# Fitting a minibinder to an acetyltransferase, mutation by mutation

A leucine sits near the end of a surface helix, its oily side chain flanked by a small serine and a charged lysine. It belongs to our target, an amino-acid N-acetyltransferase from Mucilaginibacter, and the binder is a 77-residue miniprotein.

The target sequence is: MKIENAANYRDEVIGLLATENLPVADLPLNLNNFLVALQNNEVIGVAGLEVYGTGALLRSLAVHAAHRGQGIADQLLQNISALGSLKGINELYLLTETAPAYFEKKGFVNITRAEVPAGVQQSSEFSHVCPQSAIVMKKII

The starting binder is: NVFEPGSEEFADRLFNVMLNLTEEEFFGDEDEVVARYAEKYIEEYGLSPLEDPDDSEALLKETRKIFRIAKKAFLSQ

Here is the predicted structure of the unmutated complex.
């Protein structure tokens, strides 16, 4: 299993996200801030950042159902955090409906939407793609 | 593809390479690994960064920064 920049894997990323019932219509045109997990040259996982100054939205974290339970999500999260550090990011933000306990174990804390920087709040995920009932979480990196 | 210290293109390309360094490379001699990948980058992209000693120092410093970021992610696994 290998982690790479997602820039050349757009169609495969879309396919994985669609299979996992995650948003695809609001993906950035440029996936330079996304990473893929590859096994036998097949995309089996993805994670991405949308950068807003020193804060970033963590989005599109997904692992192919056949490959879950092998620590791939943990590796994607660790490497996407390292990518954030490379880009000068100090804070990661995310929205989750179903996995707050997972992200708490990874050092994220629940916050209010008002605590999120205005740039991050203007993202598609915060403004209209994710339901308002989604839990907002933050990690200092 | 001319080397520019602090350029996003340099950082992105080198980070993508360093994401997949071996355990032996991450725990080996940092100075040797950093020098080797900096030199490899010069050769691959046809750069002429070594005309100015300050550019050589900047290249090594940036390469070491990226190596340490990638190593931190590796150690967190």
């Amino acid at each position: 299993m290998k982690i790479e920049n997602a820039a050349n894997y757009r169609d495969e990323v879309i396919g994985l996200l669609a299979t996992e019932n995650l948003p695809v219509a609001d993906l950035p045109l440029n996936l330079n801030n996304f990473l893929v997990a590859l096994q036998n040259n097949e995309v089996i996982g993805v994670a991405g950042l949308e950068v807003y100054g020193t804060g970033a939205l963590l989005r599109s974290l997904a692992v192919h159902a056949a490959h879950r339970g092998q620590g791939i999500a943990d590796q994607l999260l660790q490497n996407i955090s390292a990518l954030g550090s490379l880009k000068g990011i100090n804070e990661l933000y995310l929205l989750t409906e179903t996995a707050p306990a997972y992200f708490e174990k990874k050092g994220f804390v629940n916050i209010t939407r008002a605590e999120v920087p205005a740039g991050v709040q203007q993202s598609s995920e915060f403004s209209h793609v994710c339901p308002q009932s989604a839990i907002v979480m933050k990690k200092i990196i | 593809n001319v080397f520019e210290p602090g350029s996003e293109e340099f950082a992105d390309r080198l980070f993508n390479v360093m994401l997949n360094l071996t355990e032996e490379e991450f725990f080996g001699d940092e100075d040797e690994v950093v020098a080797r990948y900096a030199e490899k980058y010069i050769e691959e992209y046809g750069l002429s960064p070594l005309e100015d000693p300050d550019d050589s120092e900047a290249l090594l410093k940036e390469t070491r920064k990226i190596f340490r970021i990638a190593k931190k992610a590796f150690l967190s696994q």

All structures and outcomes here are a model's predictions, plausible but never checked by measurement. Each mutant is built on the best design so far, called the template, and compared with it.

## 1. What do two mild changes in helix 4 do?

The binder takes S56→A and K65→R together. Neither old residue has a known partner, because the model cannot place the starting design with confidence.

Predicted binding is stronger, and this mutant becomes the template. R65 grazes the target's S85 and L86, while A56 makes no lasting contact with the target. Alanine may steady the helix and arginine may offer a broader contact surface, but this mutant cannot separate the two.

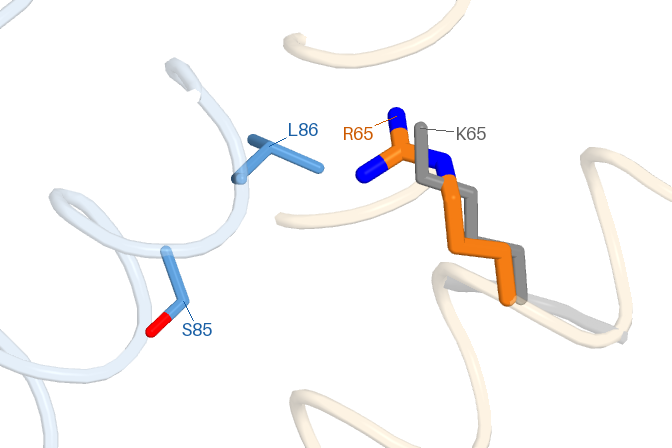
K65→R beside the target's S85 and L86, with the old side chain in gray, the new one in orange and target residues in blue. Throughout, dashed lines are the polar contacts of just the one model drawn; the text follows the consensus of the predictions, so the two can differ.

## 2. Can leucine stand in for phenylalanine at 15?

F15→L changes a residue in the binder's helix 1 that rests against the target's A82, L83 and L86.

Predicted affinity falls sharply, and the model no longer settles on a binding position. Leucine is hydrophobic too, but probably cannot cover this nonpolar patch as a broad, flat ring does.

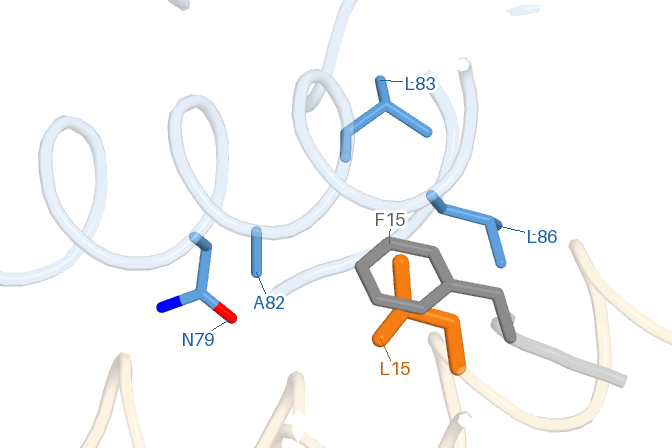
F15→L with the target's N79, A82, L83 and L86.

## 3. What about tyrosine?

F15→Y keeps the ring that lies on the target's A82, L83 and L86 and adds a hydroxyl.

The mutant ranks far worse, with no reliable placement. The hydroxyl may crowd the patch, or be shut away from water without a hydrogen-bond partner.

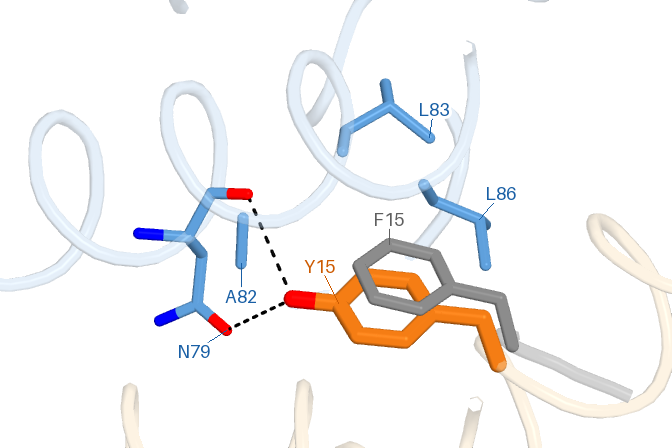
F15→Y with the target's N79, A82, L83 and L86.

## 4. How does a polar residue fare at 19?

The binder's L19, in a loop, leans on the target's I3 and N79. L19→N swaps it for an amide of similar size.

The change is predicted to be harmful, and the docking becomes uncertain. Asparagine could in principle hydrogen-bond with N79, but losing the nonpolar contact with I3 likely matters more.

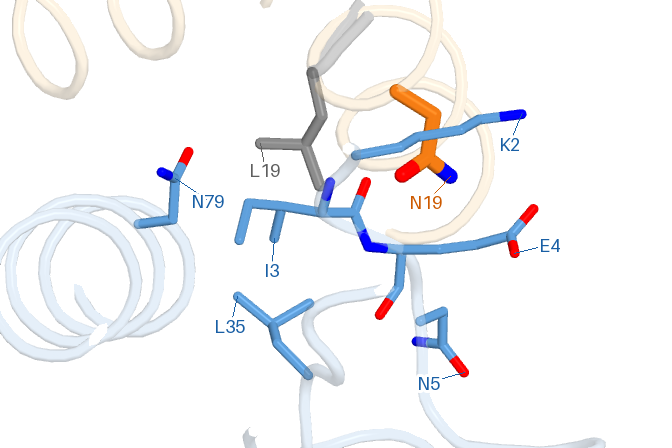
L19→N, laid onto the template's pose, with the target's K2, I3, E4, N5, L35 and N79.

## 5. Is there room for a ring at 69?

I69→F enlarges a residue in the binder's helix 4 that touches the target's A82, S85 and L86.

Predicted binding is weaker, and no dependable pose emerges. If isoleucine already fits closely, a rigid ring could push the helices apart.

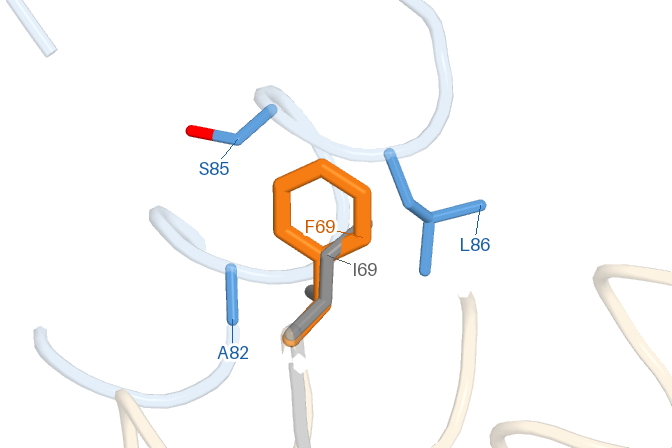
I69→F with the target's A82, S85 and L86.

## 6. What if tyrosine comes with a shorter acid?

E8→D accompanies F15→Y. The binder's E8 forms a salt bridge with the target's K87, and F15 covers A82, L83 and L86.

Predicted affinity drops steeply, and the binder's position is left unresolved. Tyrosine alone is enough for a loss this large, so we learn little about aspartate at 8.

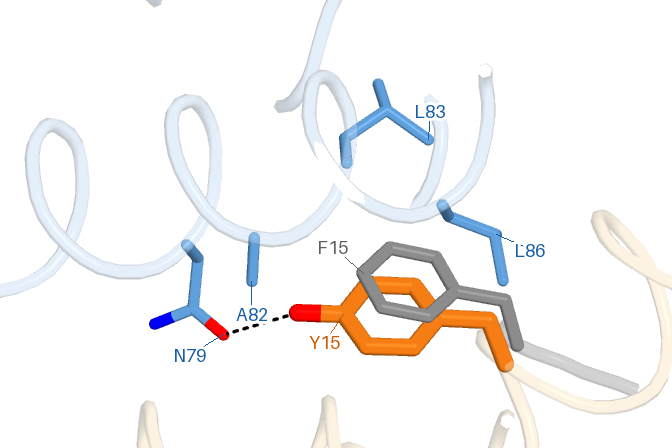
F15→Y, from the double mutant, with the target's N79, A82, L83 and L86.

## 7. How does valine do at 15?

F15→V puts a small, branched side chain where the ring meets the target's A82, L83 and L86.

This mutant ranks worse and cannot be placed reliably. Valine probably leaves much of the patch bare. The contacts do not explain why it costs less than the larger leucine.

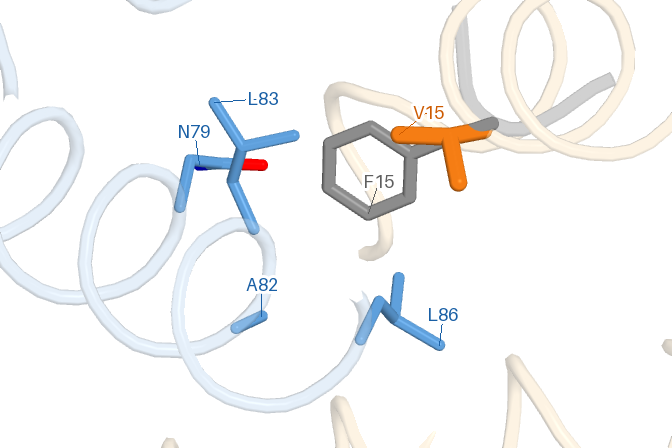
F15→V with the target's N79, A82, L83 and L86.

## 8. And valine with lysine back at 65?

F15→V is paired with R65→K. In the template, F15 lies on the target's A82, L83 and L86, and R65 brushes S85 and L86.

Predicted binding is much weaker, without a settled pose. The loss exceeds that of valine alone, suggesting that arginine offers something lysine does not, despite their shared charge.

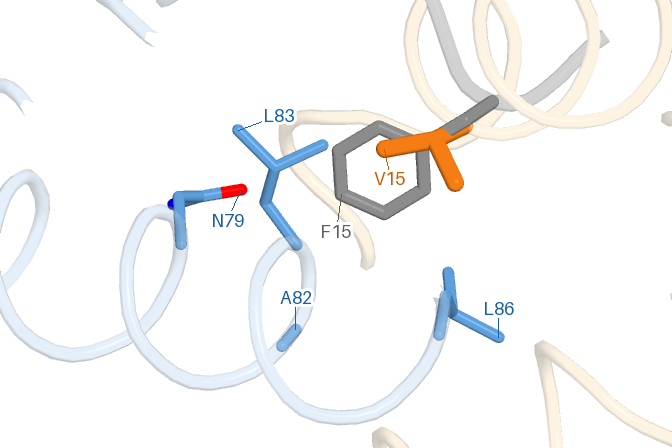
F15→V, from the double mutant, with the target's N79, A82, L83 and L86.

## 9. Does the length of the acid at 12 matter?

D12→E adds one carbon to a binder residue that, like E8, forms a salt bridge with the target's K87.

Predicted affinity falls, and the model loses confidence in the docking. The charge is unchanged, so geometry is a likely cause: a longer, more flexible side chain may hold its carboxylate less well against the lysine.

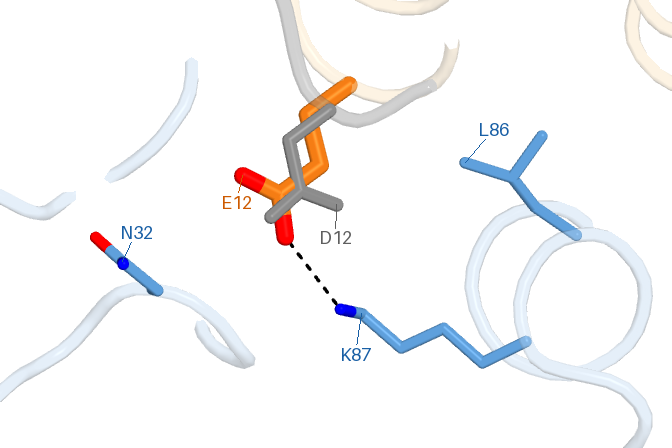
D12→E with the target's N32, L86 and K87.

## 10. What happens with alanine at 69?

I69→A trims the binder's contact with the target's A82, S85 and L86 to a single methyl group.

The mutant ranks far worse and has no clear placement. Alanine suits a helix but probably leaves a gap here. Taken with phenylalanine, this points to a position that needs a particular size.

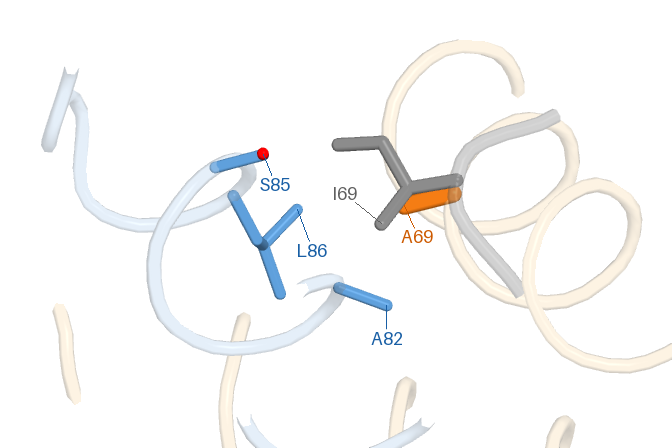
I69→A with the target's A82, S85 and L86.

## 11. Can methionine mold itself to the patch?

F15→M replaces the ring on the target's A82, L83 and L86 with a flexible, nonpolar chain.

It is predicted to be very harmful, and no trustworthy pose remains. As with leucine and valine, being hydrophobic seems insufficient without the shape of phenylalanine.

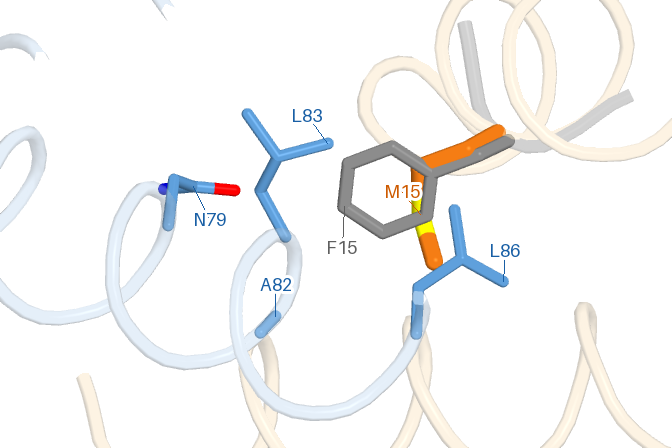
F15→M with the target's N79, A82, L83 and L86.

## 12. What do two small trims do?

A11→G and I69→V each remove one carbon from the binder. A11 touches the target's L86, and I69 meets A82, S85 and L86.

Predicted binding weakens, and the docking turns ambiguous. Both mutations may loosen the cover over L86, and glycine can also destabilize a helix. Either or both could be responsible.

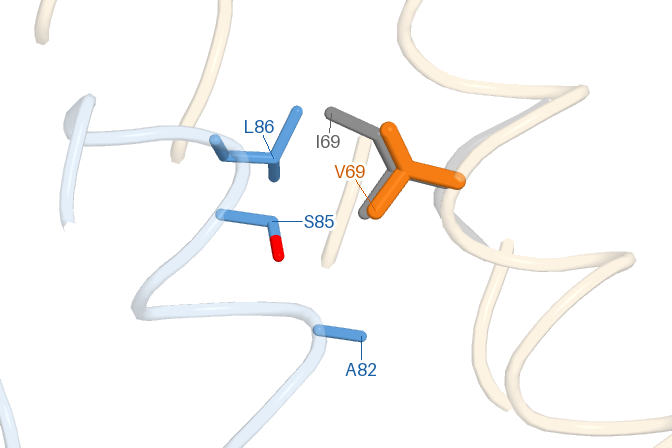
I69→V, from the double mutant, with the target's A82, S85 and L86.

## 13. Does position 65 need a side chain?

R65→G removes an arginine that only skims the target's S85 and L86.

The mutant ranks worse, with its position on the target uncertain. So light a contact hardly explains the loss, and glycine's tendency to loosen helices may contribute.

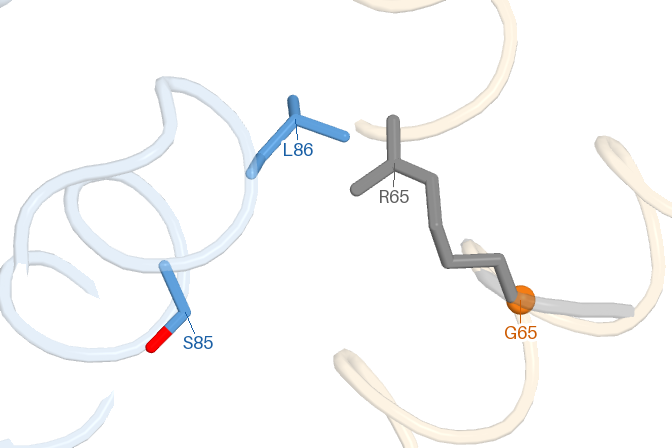
R65→G with the target's S85 and L86.

## 14. What comes of trading a hydrogen bond for a hydrophobic side chain?

The binder's N16, in helix 1, hydrogen-bonds to the backbone of the target's N5. N16→I puts isoleucine in its place.

Predicted affinity rises sharply, and this is the new template. I16 lies against the target's E4 and N5. Nearby, the binder's N20 shifts from K2 to I3, and L19 loses touch with I3. A surface hydrogen bond competes with water and may be worth little, whereas isoleucine can shield the nonpolar parts of even polar residues on this strand.

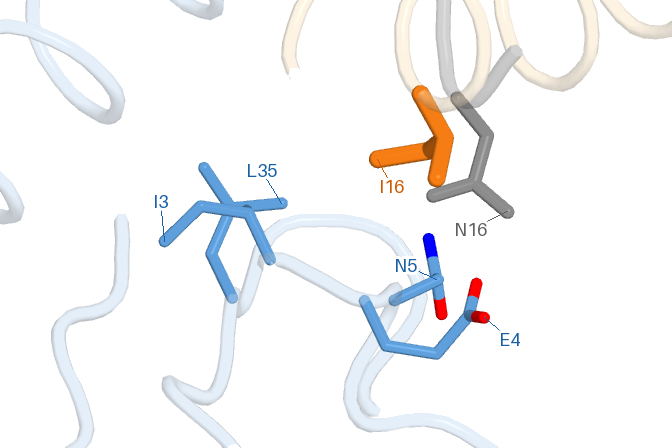
N16→I with the target's I3, E4, N5 and L35.

## 15. What does a large residue do at 70?

A70→F places a ring in the binder's helix 4, where alanine has no consistent contact with the target.

The mutation is predicted to be helpful and joins the template. F70 reaches the target's A82, probably filling space that alanine leaves empty.

The interface also resettles. The binder's L19 now touches I3, E4 and L35, while I16 leaves E4. At the binder's far end, S76 parts from the target's Q78, and Q77 from Q75. Some of the gain may come from this adjustment.

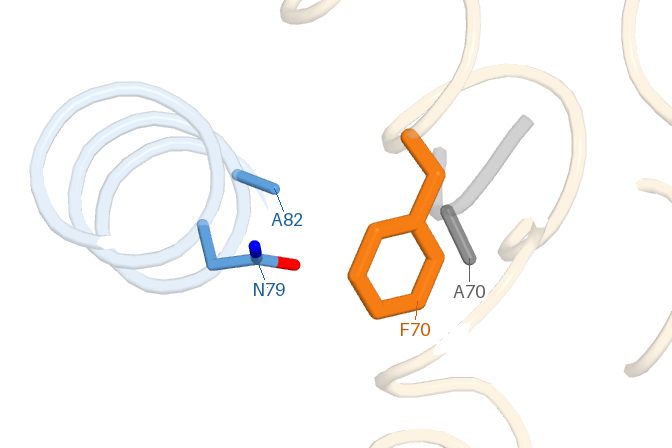
A70→F with the target's N79 and A82.

## 16. How is a hydroxyl received at 74?

F74→Y alters a binder ring that rests on the target's Q78.

The change is predicted to be harmless, but brings no gain, so the template keeps F74. Tyrosine makes the same contact with Q78. Unlike at 15, the hydroxyl here can probably stay in water.

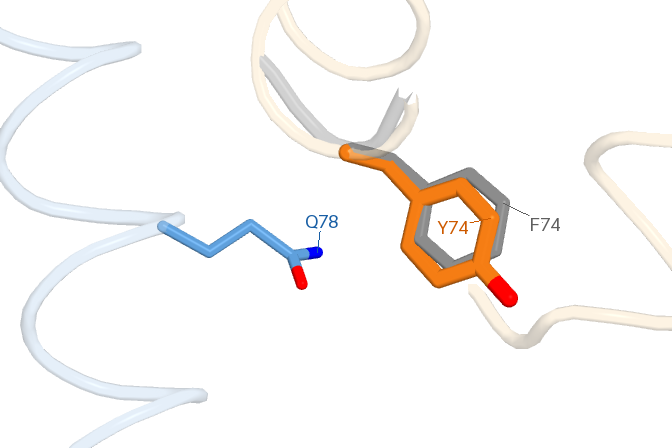
F74→Y with the target's Q78.

## 17. What if glutamine at 19 joins that tyrosine?

L19→Q is combined with F74→Y. The binder's L19 now nestles among the target's I3, E4, L35 and N79, and F74 sits on Q78.

Predicted binding is far weaker. Y74 keeps its contact, but Q19 only grazes I3, E4, N5, L35 and N79, and the binder's I16 comes away from N5. Since F74→Y alone is neutral, glutamine is the likely cause. Like asparagine, it brings a polar amide to a spot that seems to prefer hydrocarbon.

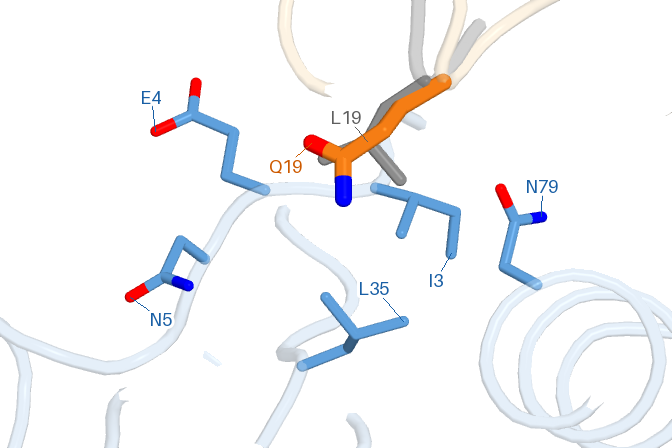
L19→Q with the target's I3, E4, N5, L35 and N79.

## 18. How does leucine at 15 fare in this template?

F15→L returns, now alongside I16 and F70. The binder's ring still spans the target's A82, L83 and L86.

Predicted affinity again falls steeply, though this time the model can place the binder. L15 touches L83 and L86 but misses A82, and the binder's A11 comes into contact with L86. This supports the idea that leucine cannot cover the whole patch.

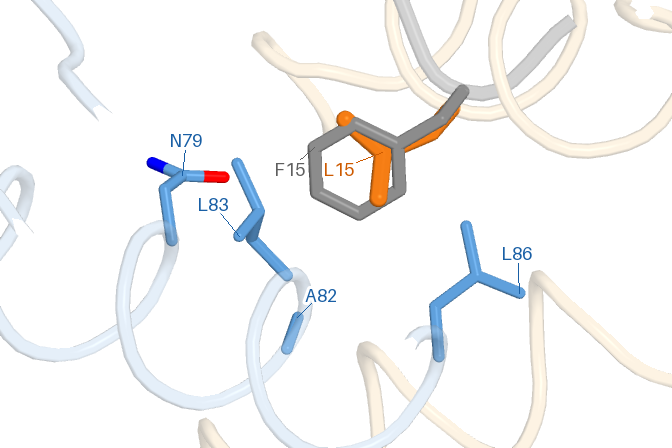
F15→L with the target's N79, A82, L83 and L86.

## 19. What do leucine at 65 and tryptophan at 70 do together?

R65→L and F70→W both alter the binder's helix 4. R65 lightly touches the target's L86, and F70 rests on A82.

The pair ranks far worse, and the model finds no convincing pose. Tryptophan may be too bulky, or leucine may lack arginine's reach and polarity. Neither is tested alone, so the cause stays open.

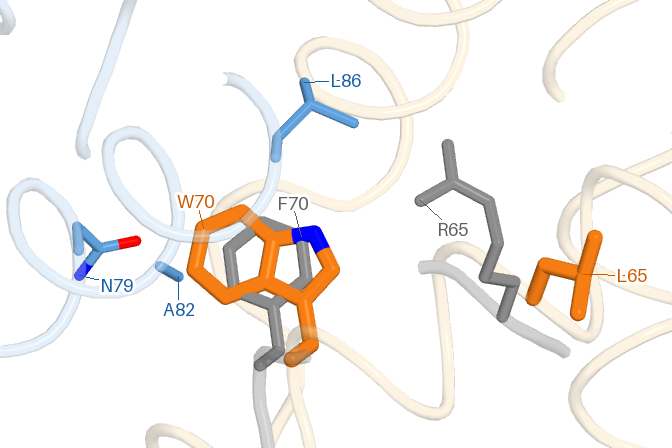
F70→W and R65→L with the target's N79, A82 and L86.

## What this target wants from a binder

The best design is mutant 15, which carries S56→A, K65→R, N16→I and A70→F. It ranks far better than the start, and its predicted interface is confident.

Its sequence is: NVFEPGSEEFADRLFIVMLNLTEEEFFGDEDEVVARYAEKYIEEYGLSPLEDPDDAEALLKETRRIFRIFKKAFLSQ

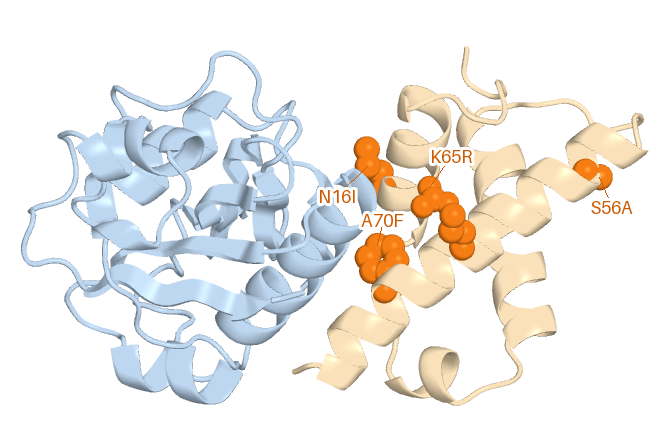
The whole final complex, with the target in pale blue, the binder in pale orange and the side chains that differ from the start as orange spheres.

The predictions favor close, nonpolar cover over the target's A82, L83 and L86. On the binder, that means phenylalanine at 15, isoleucine at 69 and phenylalanine at 70, with I66 also touching L86. Fit appears to matter as much as hydrophobicity: every replacement tried at 15 ranks worse, as do both a ring and an alanine at 69.

Along the target's strand from K2 to N5, the model prefers isoleucine at binder position 16 and leucine at 19, while N20 hydrogen-bonds to the backbone of I3. At one edge of the site, the binder's acidic E8 and D12 pair with K87, and aspartate is favored over glutamate at 12. At the other, A73, F74 and Q77 gather around the target's Q78, with Q77 bonding to the backbone of D74. Position 74 accepts either phenylalanine or tyrosine.

Arginine looks worth keeping at 65, light as its contact is. The predictions argue against glycine there, against polar amides at 19, and against assuming that a similar side chain can replace F15.